Mutating a minibinder against a PIN domain-containing protein

The target is a PIN domain-containing protein from Thermomonosporaceae.

Target sequence: MIAGAVLDTSTIVAFGRGEPGAMLWVDQFDMKAQALLIPMTAMAEALTRLTRPAEAERALCLLEFGVAVDDGLDRENVRSVATAHLGAKIEITLGTAHAAHAARQRRWKVLTGDHALWTTAHPDVDAVPWAD

Starting minibinder, the first parent sequence: SDDDDFDFDETTSDVMIDFFAKNPKLLKEYMSKKIEILLFMRKNKGVSHEEKVKEMKKFIKKMYKLFSKNPELREILKEFQ

Predicted starting complex, target first:
């Protein structure tokens, strides 16, 4: 069993922008051969926020890391992602719902730059902040 | 790539992570060079094995240069040979 974490939209955006906290976490997981699960809905959401082409390209490079696990929507998870969306305590995006489902399924942490979102929307998910 | 010779043991990884946490400018430089090779691999899926090896050697050389500038990281380079 490979140890790992899930990246949420905020972390993907921060990595695309070159923020040191997000970069350090990604580097740490890469160096320790720990999996980084990237919900593709969260990646798509992040790309809508990264309007500068260089930042978008940097965010997409997450998928090229050897430890990256790109997690798409498929027949196996689409219902569970919808359930995670409907079960949130506040309105969230499908990218956040996908990250919540992936983290629950694997009992992995979510790495986030928006810890307050997680404590409000999905308090049972173990969200770890890289920024205060 | 999966054929990368640039592997670190767990102790070396901890030292590098701690060093980069204290040196965000060097972290950014290191990640920028890593991202360069990752972008090359993304854009050039059809390149020959020989060209991939050539680009990996360039990355290793850049990493060696970066590490050689920093005394703490020089000790790590002894294991790289």
């Amino acid at each position: 069993m490979i140890a790992g974490a899930v990246l949420d939209t905020s972390t993907i955006v921060a990595f695309g922008r070159g923020e040191p906290g997000a970069m350090l976490w990604v580097d740490q997981f890469d160096m320790k051969a720990q999996a980084l699960l990237i919900p593709m809905t969260a990646m798509a959401e992040a790309l809508t926020r990264l309007t500068r082409p260089a930042e978008a390209e940097r965010a997409l490079c997450l998928l090229e890391f050897g430890v990256a696990v790109d997690d798409g929507l498929d027949r196996e998870n689409v219902r569970s992602v919808a359930t995670a969306h409907l079960g949130a305590k506040i309105e969230i995006t499908l990218g956040t719902a996908h990250a919540a489902h992936a983290a629950r399924q694997r009992r992995w942490k979510v790495l986030t730059g928006d810890h307050a979102l997680w404590t409000t929307a999905h308090p049972d998910v173990d969200a770890v902040p890289w920024a205060d | 790539s999966d054929d990368d010779d640039f592997d670190f043991d767990e102790t070396t990884s901890d030292v590098m992570i701690d060093f980069f946490a204290k040196n965000p400018k060097l972290l950014k430089e290191y990640m920028s060079k890593k991202i360069e090779i990752l972008l090359f691999m993304r854009k050039n899926k059809g390149v020959s094995h020989e060209e991939k090896v050539k680009e990996m050697k360039k990355f290793i050389k850049k990493m060696y240069k970066l590490f050689s500038k920093n005394p703490e990281l020089r000790e790590i380079l002894k294991e790289f040979q």

Every structure and binding outcome here is a computed prediction, with no experimental measurement behind it.

The variant containing L27Y and Y30K is predicted to bind the target more loosely than the parent sequence. In the binder's second helix, Leu27 rests against target Met23 and Leu24, and Tyr30 lies against target Asp27. The variant has no reliable placement on the target, so its contacts are unknown. Either a hydroxyl in a nonpolar patch or the loss of the ring at position 30 could be responsible.

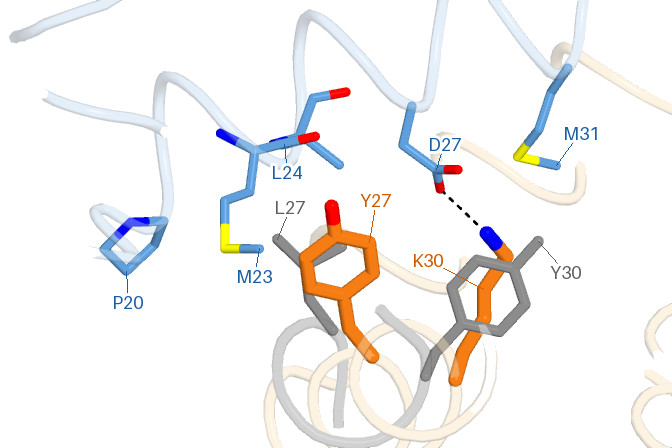
L27Y and Y30K near target Pro20, Met23, Leu24, Asp27 and Met31, with old side chains in gray, new ones in orange and target residues in blue. Only one of the repeated predictions is pictured each time, with dashes for its possible hydrogen bonds; only those that persist from model to model count as bonds in the text.

With the parent sequence as the baseline, I17D plus A21V lowers predicted affinity. Both sit in the binder's first helix, where Ile17 nestles against target Gln28, Met31 and Lys32, while Ala21 only grazes target Leu24. How the variant would dock is uncertain. Partly burying a charge in place of isoleucine is a plausible cost, though the valine may contribute too.

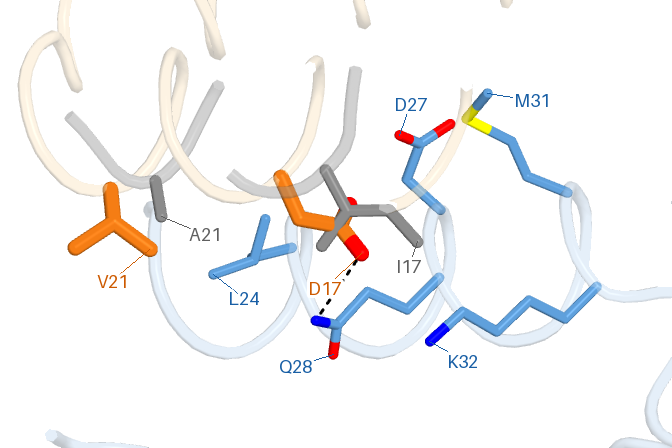
I17D and A21V with target Leu24, Asp27, Gln28, Met31 and Lys32.

The A21Q mutation is roughly neutral with respect to predicted affinity. The longer glutamine reaches target Leu24 and makes a fuller contact than alanine does, and binder Tyr30 gains a hydrogen bond to target Asp27. Perhaps the cost of holding a flexible polar side chain against a leucine offsets these additions. The parent sequence keeps Ala21.

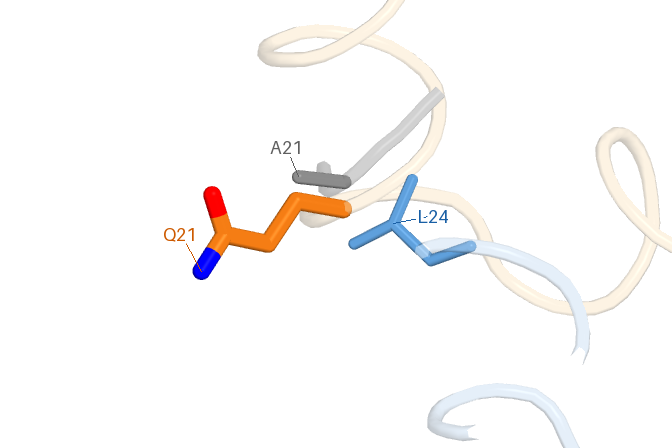
A21Q beside target Leu24.

Against the target, the form with D14R and F20G is computed to perform far worse than the parent sequence, and no dependable complex emerges. Binder Asp14, in the first helix, forms a salt bridge with target Lys32, so arginine would put like charges together. Binder Phe20 only brushes target Leu24 and Asp27, but glycine removes its whole side chain and tends to loosen helices. Either change could explain the drop.

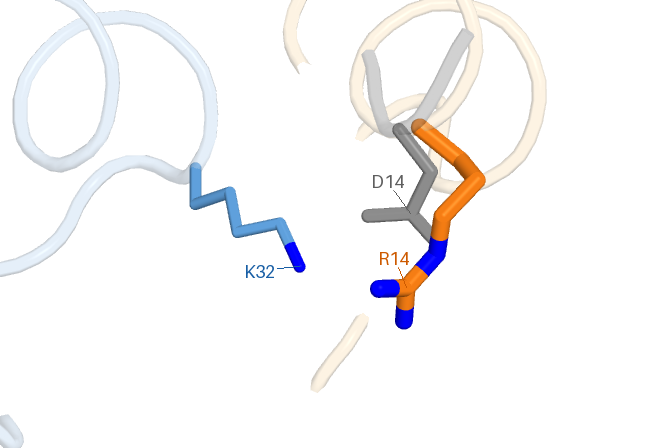
D14R near target Lys32, with the variant overlaid on the parent's pose.

If F20L, Y30A and R42Y are made, binding is expected to be much poorer. Binder Arg42, in the second helix, pairs with target Glu57 and lies along Leu60 and Glu64, and tyrosine cannot supply its charge. The other mutations remove the binder's rings beside target Leu24 and Asp27. With the variant's position unresolved, these losses cannot be weighed separately.

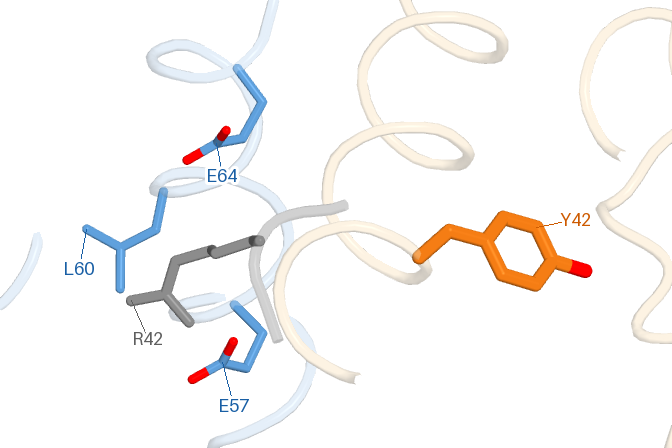
R42Y near target Glu57, Leu60 and Glu64, overlaid on the parent's pose.

The sequence containing I17T and M41F is predicted to bind more tightly, and it becomes the parent sequence. Binder Thr17 contacts target Leu24, whereas isoleucine met Gln28, Met31 and Lys32. In the binder's second helix, Phe41 just reaches target Glu64, where methionine had no lasting contact. Elsewhere, binder Phe8 gains target Met31 and binder Tyr30 hydrogen-bonds to target Asp27, while binder Leu27 and Met31 lose target Met23 and Phe65, respectively. The benefit may come from this resettling of the interface, and neither mutation can claim it alone.

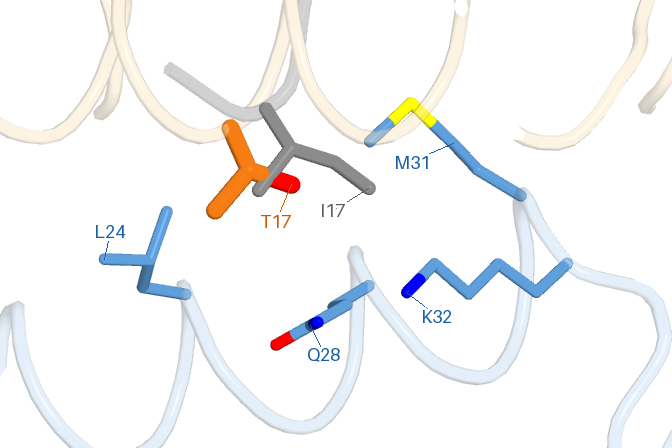
I17T with target Leu24, Gln28, Met31 and Lys32.

Relative to this parent sequence, the combination of M31L, I35P and F41G sharply lowers predicted affinity and leaves no trustworthy docking. All three lie in the binder's second helix: Met31 fits against target Phe15, Met23 and Asp27, Ile35 meets target Arg58, and Phe41 skims target Glu64. Proline interrupts helical hydrogen bonding and glycine adds flexibility, so the helix itself may suffer along with its contacts.

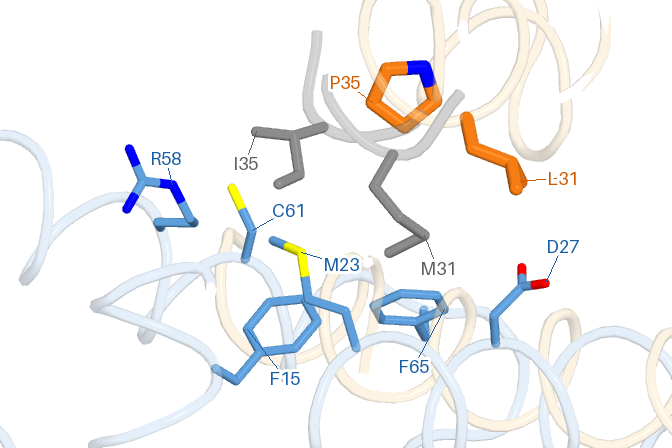
M31L and I35P overlaid on the parent's pose, with target Phe15, Met23, Asp27, Arg58, Cys61 and Phe65.

The K34R mutation reduces predicted affinity for the target. Binder Lys34, midway along the second helix, forms salt bridges with target Asp27 and Asp30 and leans on target Phe65. Arginine keeps the salt bridges but loses Phe65, which binder Met31 picks up instead. Positive charge alone therefore seems insufficient, and the slimmer lysine may fit better between the acids and the ring.

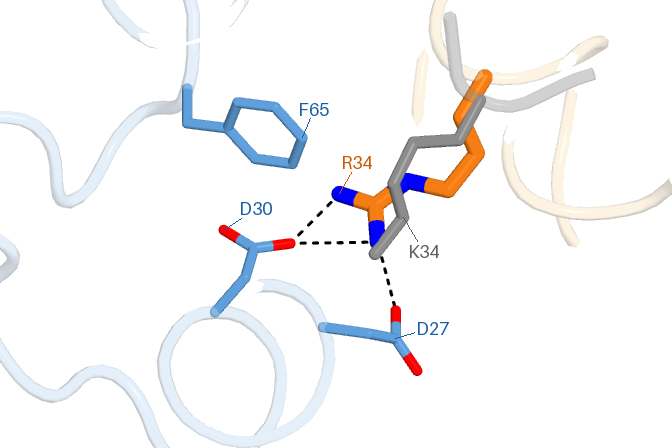
K34R with target Asp27, Asp30 and Phe65.

The S13D form is modelled to perform worse than the parent sequence. Ser13, in the binder's first helix, sits against target Lys32. Aspartate might be expected to pair with that lysine, but it contacts target Met31 instead. That methionine loses binder Met16 and gains binder Tyr64. A carboxylate probably suits this nonpolar neighbor poorly and disturbs the packing around it.

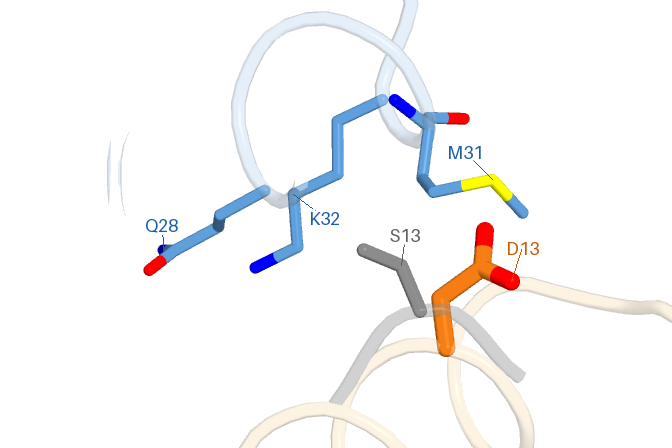
S13D with target Gln28, Met31 and Lys32.

If F20V and K34N are made, predicted binding is far poorer, with no clear bound arrangement. Asparagine is short and neutral, so it cannot reproduce binder Lys34's salt bridges to target Asp27 and Asp30, and it may not reach Phe65. That is a likely cause, although valine also replaces binder Phe20, at the edge of target Leu24 and Asp27, with a residue less suited to helices.

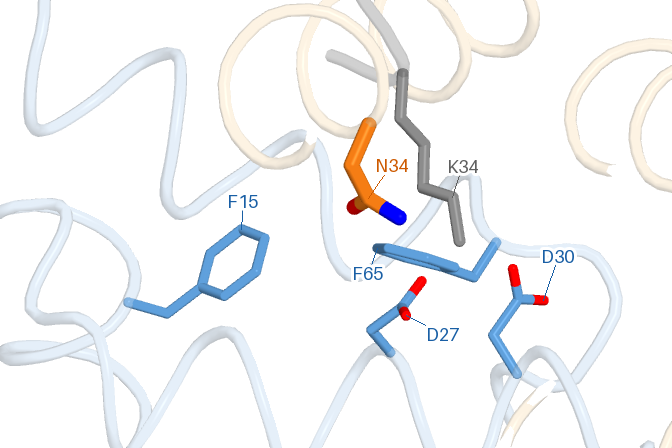
K34N overlaid on the parent's pose, near target Asp27, Asp30 and Phe65.

The variant containing S13D and V53Q is predicted to bind more loosely. Binder position 13 again trades target Lys32 for Met31, and binder Met16 again loses that methionine. Position 53, in the binder's third helix, makes no consistent target contact here as either valine or glutamine. The resemblance to S13D alone suggests that the aspartate accounts for the loss.

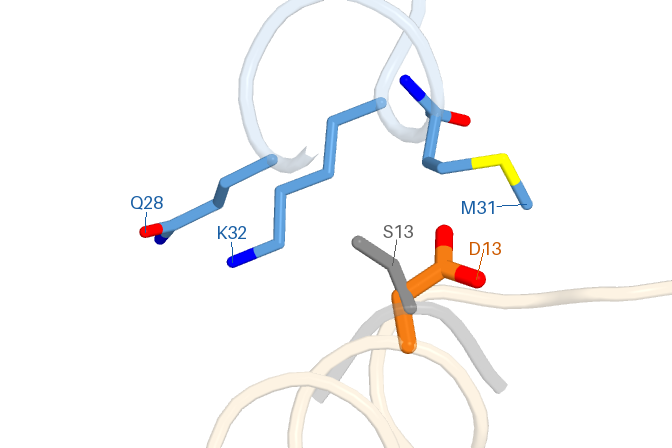
S13D in the double variant, with target Gln28, Met31 and Lys32.

Compared with the parent sequence, F8R plus E10D lowers computed affinity. Phe8, in a binder loop, lies against target Met31, while arginine there finds no stable partner on the target. In the first helix, binder Asp10 grazes target Lys32, where glutamate had no regular contact. That light touch probably cannot repay the loss of an aromatic ring against methionine.

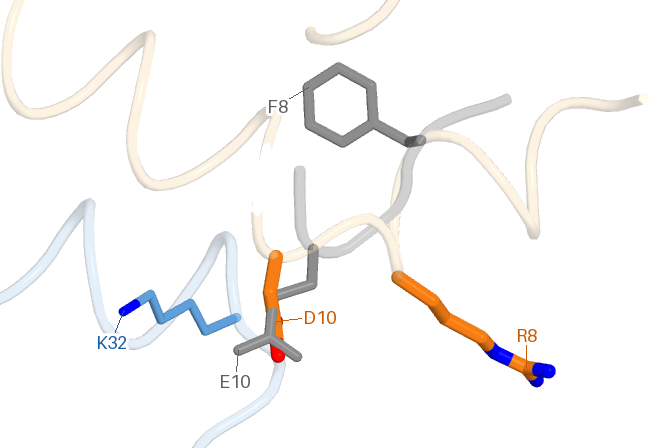
F8R and E10D near target Lys32, with the old binder overlaid on the new pose.

The S13A mutation enhances predicted affinity and is carried forward. Where serine contacts only target Lys32, binder Ala13 fits against both Met31 and Lys32. Alanine favors helices and has no polar side-chain group that must shed water on binding. With alanine ahead of serine and aspartate behind it, this position appears to prefer a small nonpolar residue.

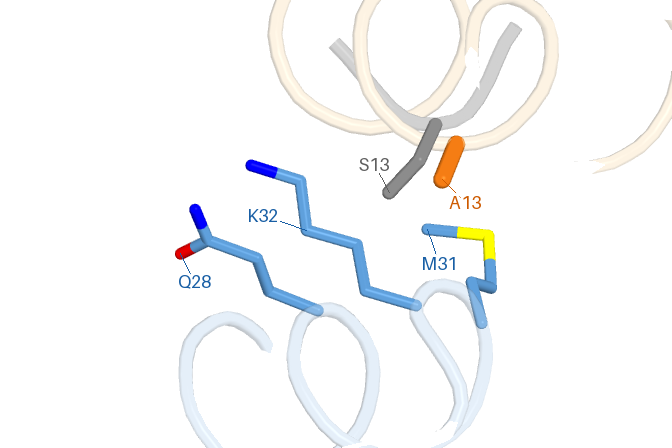
S13A with target Gln28, Met31 and Lys32.

Against the target, the form with F41N and R42F is predicted to perform much worse than the parent sequence. In the parent, binder Phe41 now rests on target Glu64, and binder Arg42 bridges to target Glu57 while contacting Leu60 and Glu64. The variant cannot be placed with confidence. As with R42Y, removing a positive charge from this acidic patch is a reasonable suspect, but again another mutation comes with it.

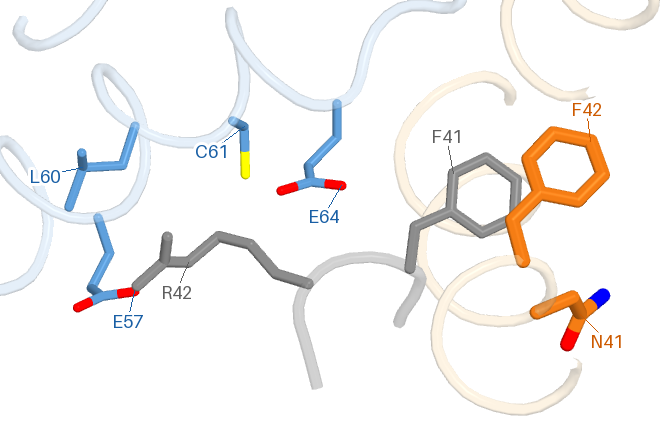
R42F and F41N overlaid on the parent's pose, with target Glu57, Leu60, Cys61 and Glu64.

If L39F and G46K are made, binding is expected to be better, and both join the parent sequence. In the binder's second helix, Phe39 keeps leucine's contact with target Cys61 and extends to Glu57. Binder position 46, in a loop, has no persistent target contact before or after. The broader ring is the visible explanation, though lysine could help indirectly through charge or loop shape.

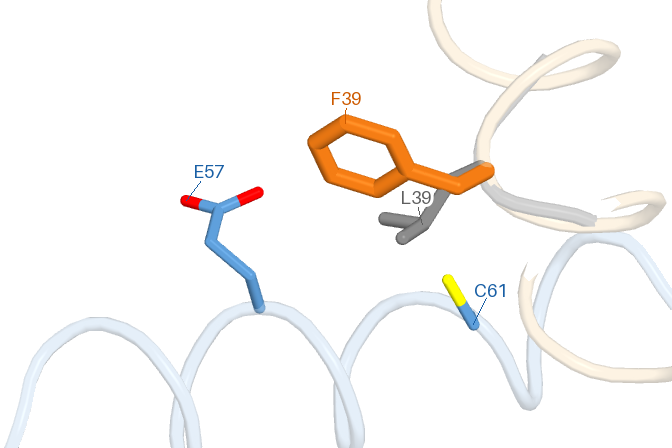
L39F with target Glu57 and Cys61.

The sequence containing F20Y, K34A and K52Q is predicted to bind far more loosely, and its position on the target is unclear. Alanine cannot make binder Lys34's salt bridges to target Asp27 and Asp30, and offers little to Phe65. Glutamine removes the charge of binder Lys52, in the third helix, which by now pairs with target Glu64. These losses seem likelier causes than the added hydroxyl near target Leu24 and Asp27, but none is isolated.

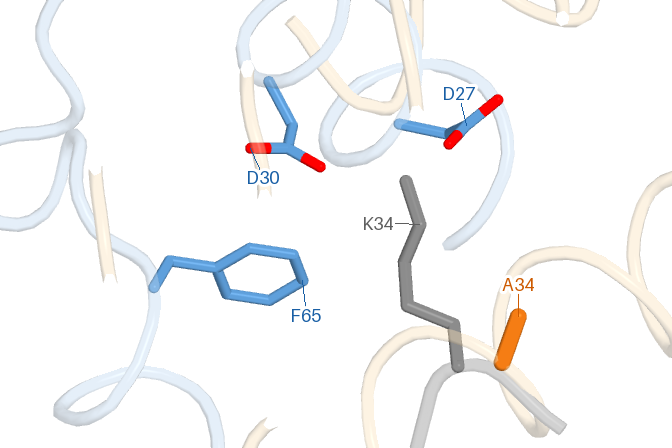
K34A overlaid on the parent's pose, with target Asp27, Asp30 and Phe65.

With the parent sequence as the baseline, F41L plus V53E greatly lowers predicted affinity. Binder Phe41 contacts target Glu64 and binder Val53 now contacts target Gly66, but neither replacement holds on to the target. The third helix loses more: binder His49 leaves target Gly66, Lys52 loses its salt bridge to target Glu64, and Ile60 leaves target Met31. Binder Pro24 does gain target Pro20. One reading is that a new negative charge near target Glu64 pushes this helix away, though the missing ring may matter too.

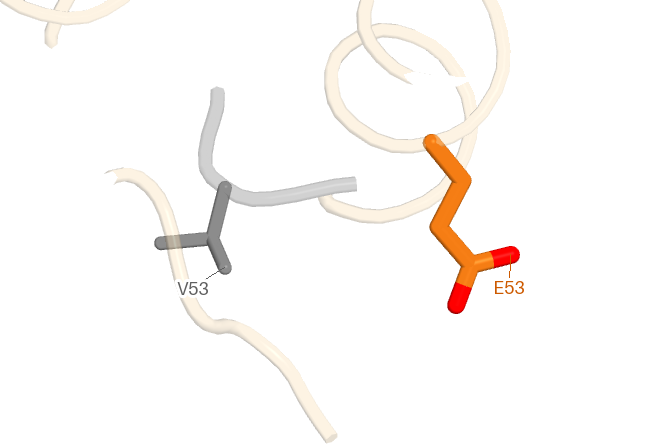
V53E with the old binder overlaid on the new pose and no target residue close enough to draw.

The H49N mutation enhances modelled affinity and enters the parent sequence. In the binder's third helix, Asn49 contacts target Gly66 just as histidine does, and binder Lys52 now reaches that loop residue as well. Glycine has no side chain to keep a partner at a distance, so the smaller asparagine may let the helix settle closer.

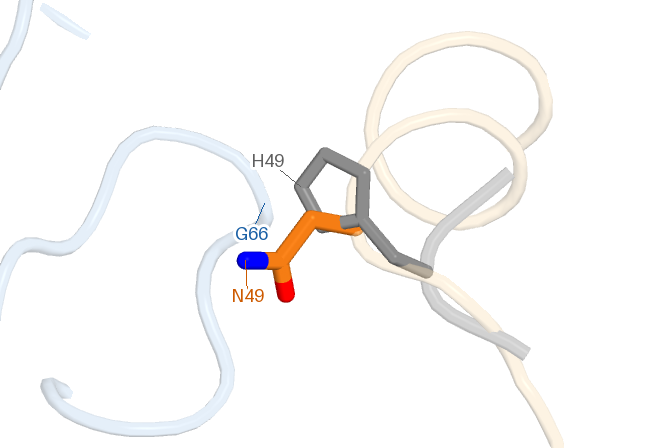
H49N beside target Gly66.

The form with T12K, L27F and I35F is predicted to perform better than the parent sequence, and all three mutations are kept. Binder Ile35 contacts only target Arg58, whereas Phe35 spans Phe15, Met23, Arg58 and Cys61. Binder Phe27 keeps target Leu24 and exchanges Pro20 for Met23 and Asp27. Binder Arg42 also regains target Leu60, while binder Met31 loses target Phe15. Position 12, in the binder's first helix, has no lasting contact either way. The rings plausibly fill this largely nonpolar surface more completely, although the individual contributions are unknown.

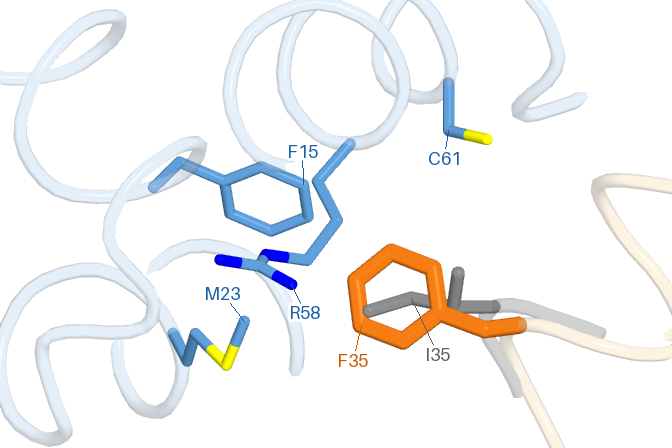
I35F with target Phe15, Met23, Arg58 and Cys61.

This variant is the best overall, with a confidently modelled interface and far better predicted binding than the start. It carries T12K, S13A, I17T, L27F, I35F, L39F, M41F, G46K and H49N.

Final sequence: SDDDDFDFDETKADVMTDFFAKNPKLFKEYMSKKFEILFFFRKNKKVSNEEKVKEMKKFIKKMYKLFSKNPELREILKEFQ

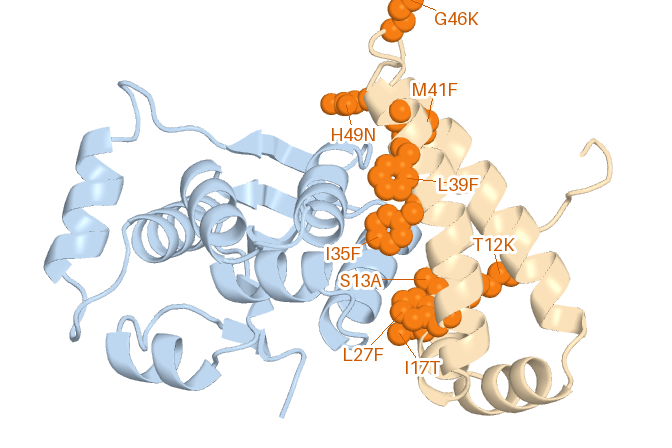
The whole final complex, with the target in pale blue, the binder in pale orange and side chains that differ from the start as orange spheres.

The predictions favor a binder whose second helix lays large nonpolar side chains across target Phe15, Met23, Leu24, Cys61 and Phe65. Binder Phe27, Met31, Phe35, Leu38 and Phe39 fill that role, though each phenylalanine arrives alongside other mutations. Around this patch, the favored design matches the target's polar groups. Binder Lys34 pairs with target Asp27 and Asp30, and is preferred to arginine. Binder Arg42, Lys52 and Asp14 pair with target Glu57, Glu64 and Lys32, respectively, and binder Tyr30 hydrogen-bonds to target Asp27.

The predictions also favor nonpolar company for target Met31, supplied by binder Phe8, Met16, Ile60 and a small Ala13. Near target Gly66, where binder Lys52 and Val53 rest, they prefer asparagine to histidine at binder position 49.

The clearest things to avoid in the binder are aspartate at position 13 and arginine at 34. Combined mutations also argue against acidic residues at 17 and 53, proline or glycine within the helices, removal of the salt-bridging charges, and loss of the rings at 8, 30 and 41. Binder Phe20 is best left in place as well: its light contact with the target does not explain why, and it is never changed alone, but every variant that replaces it is predicted to bind far more weakly.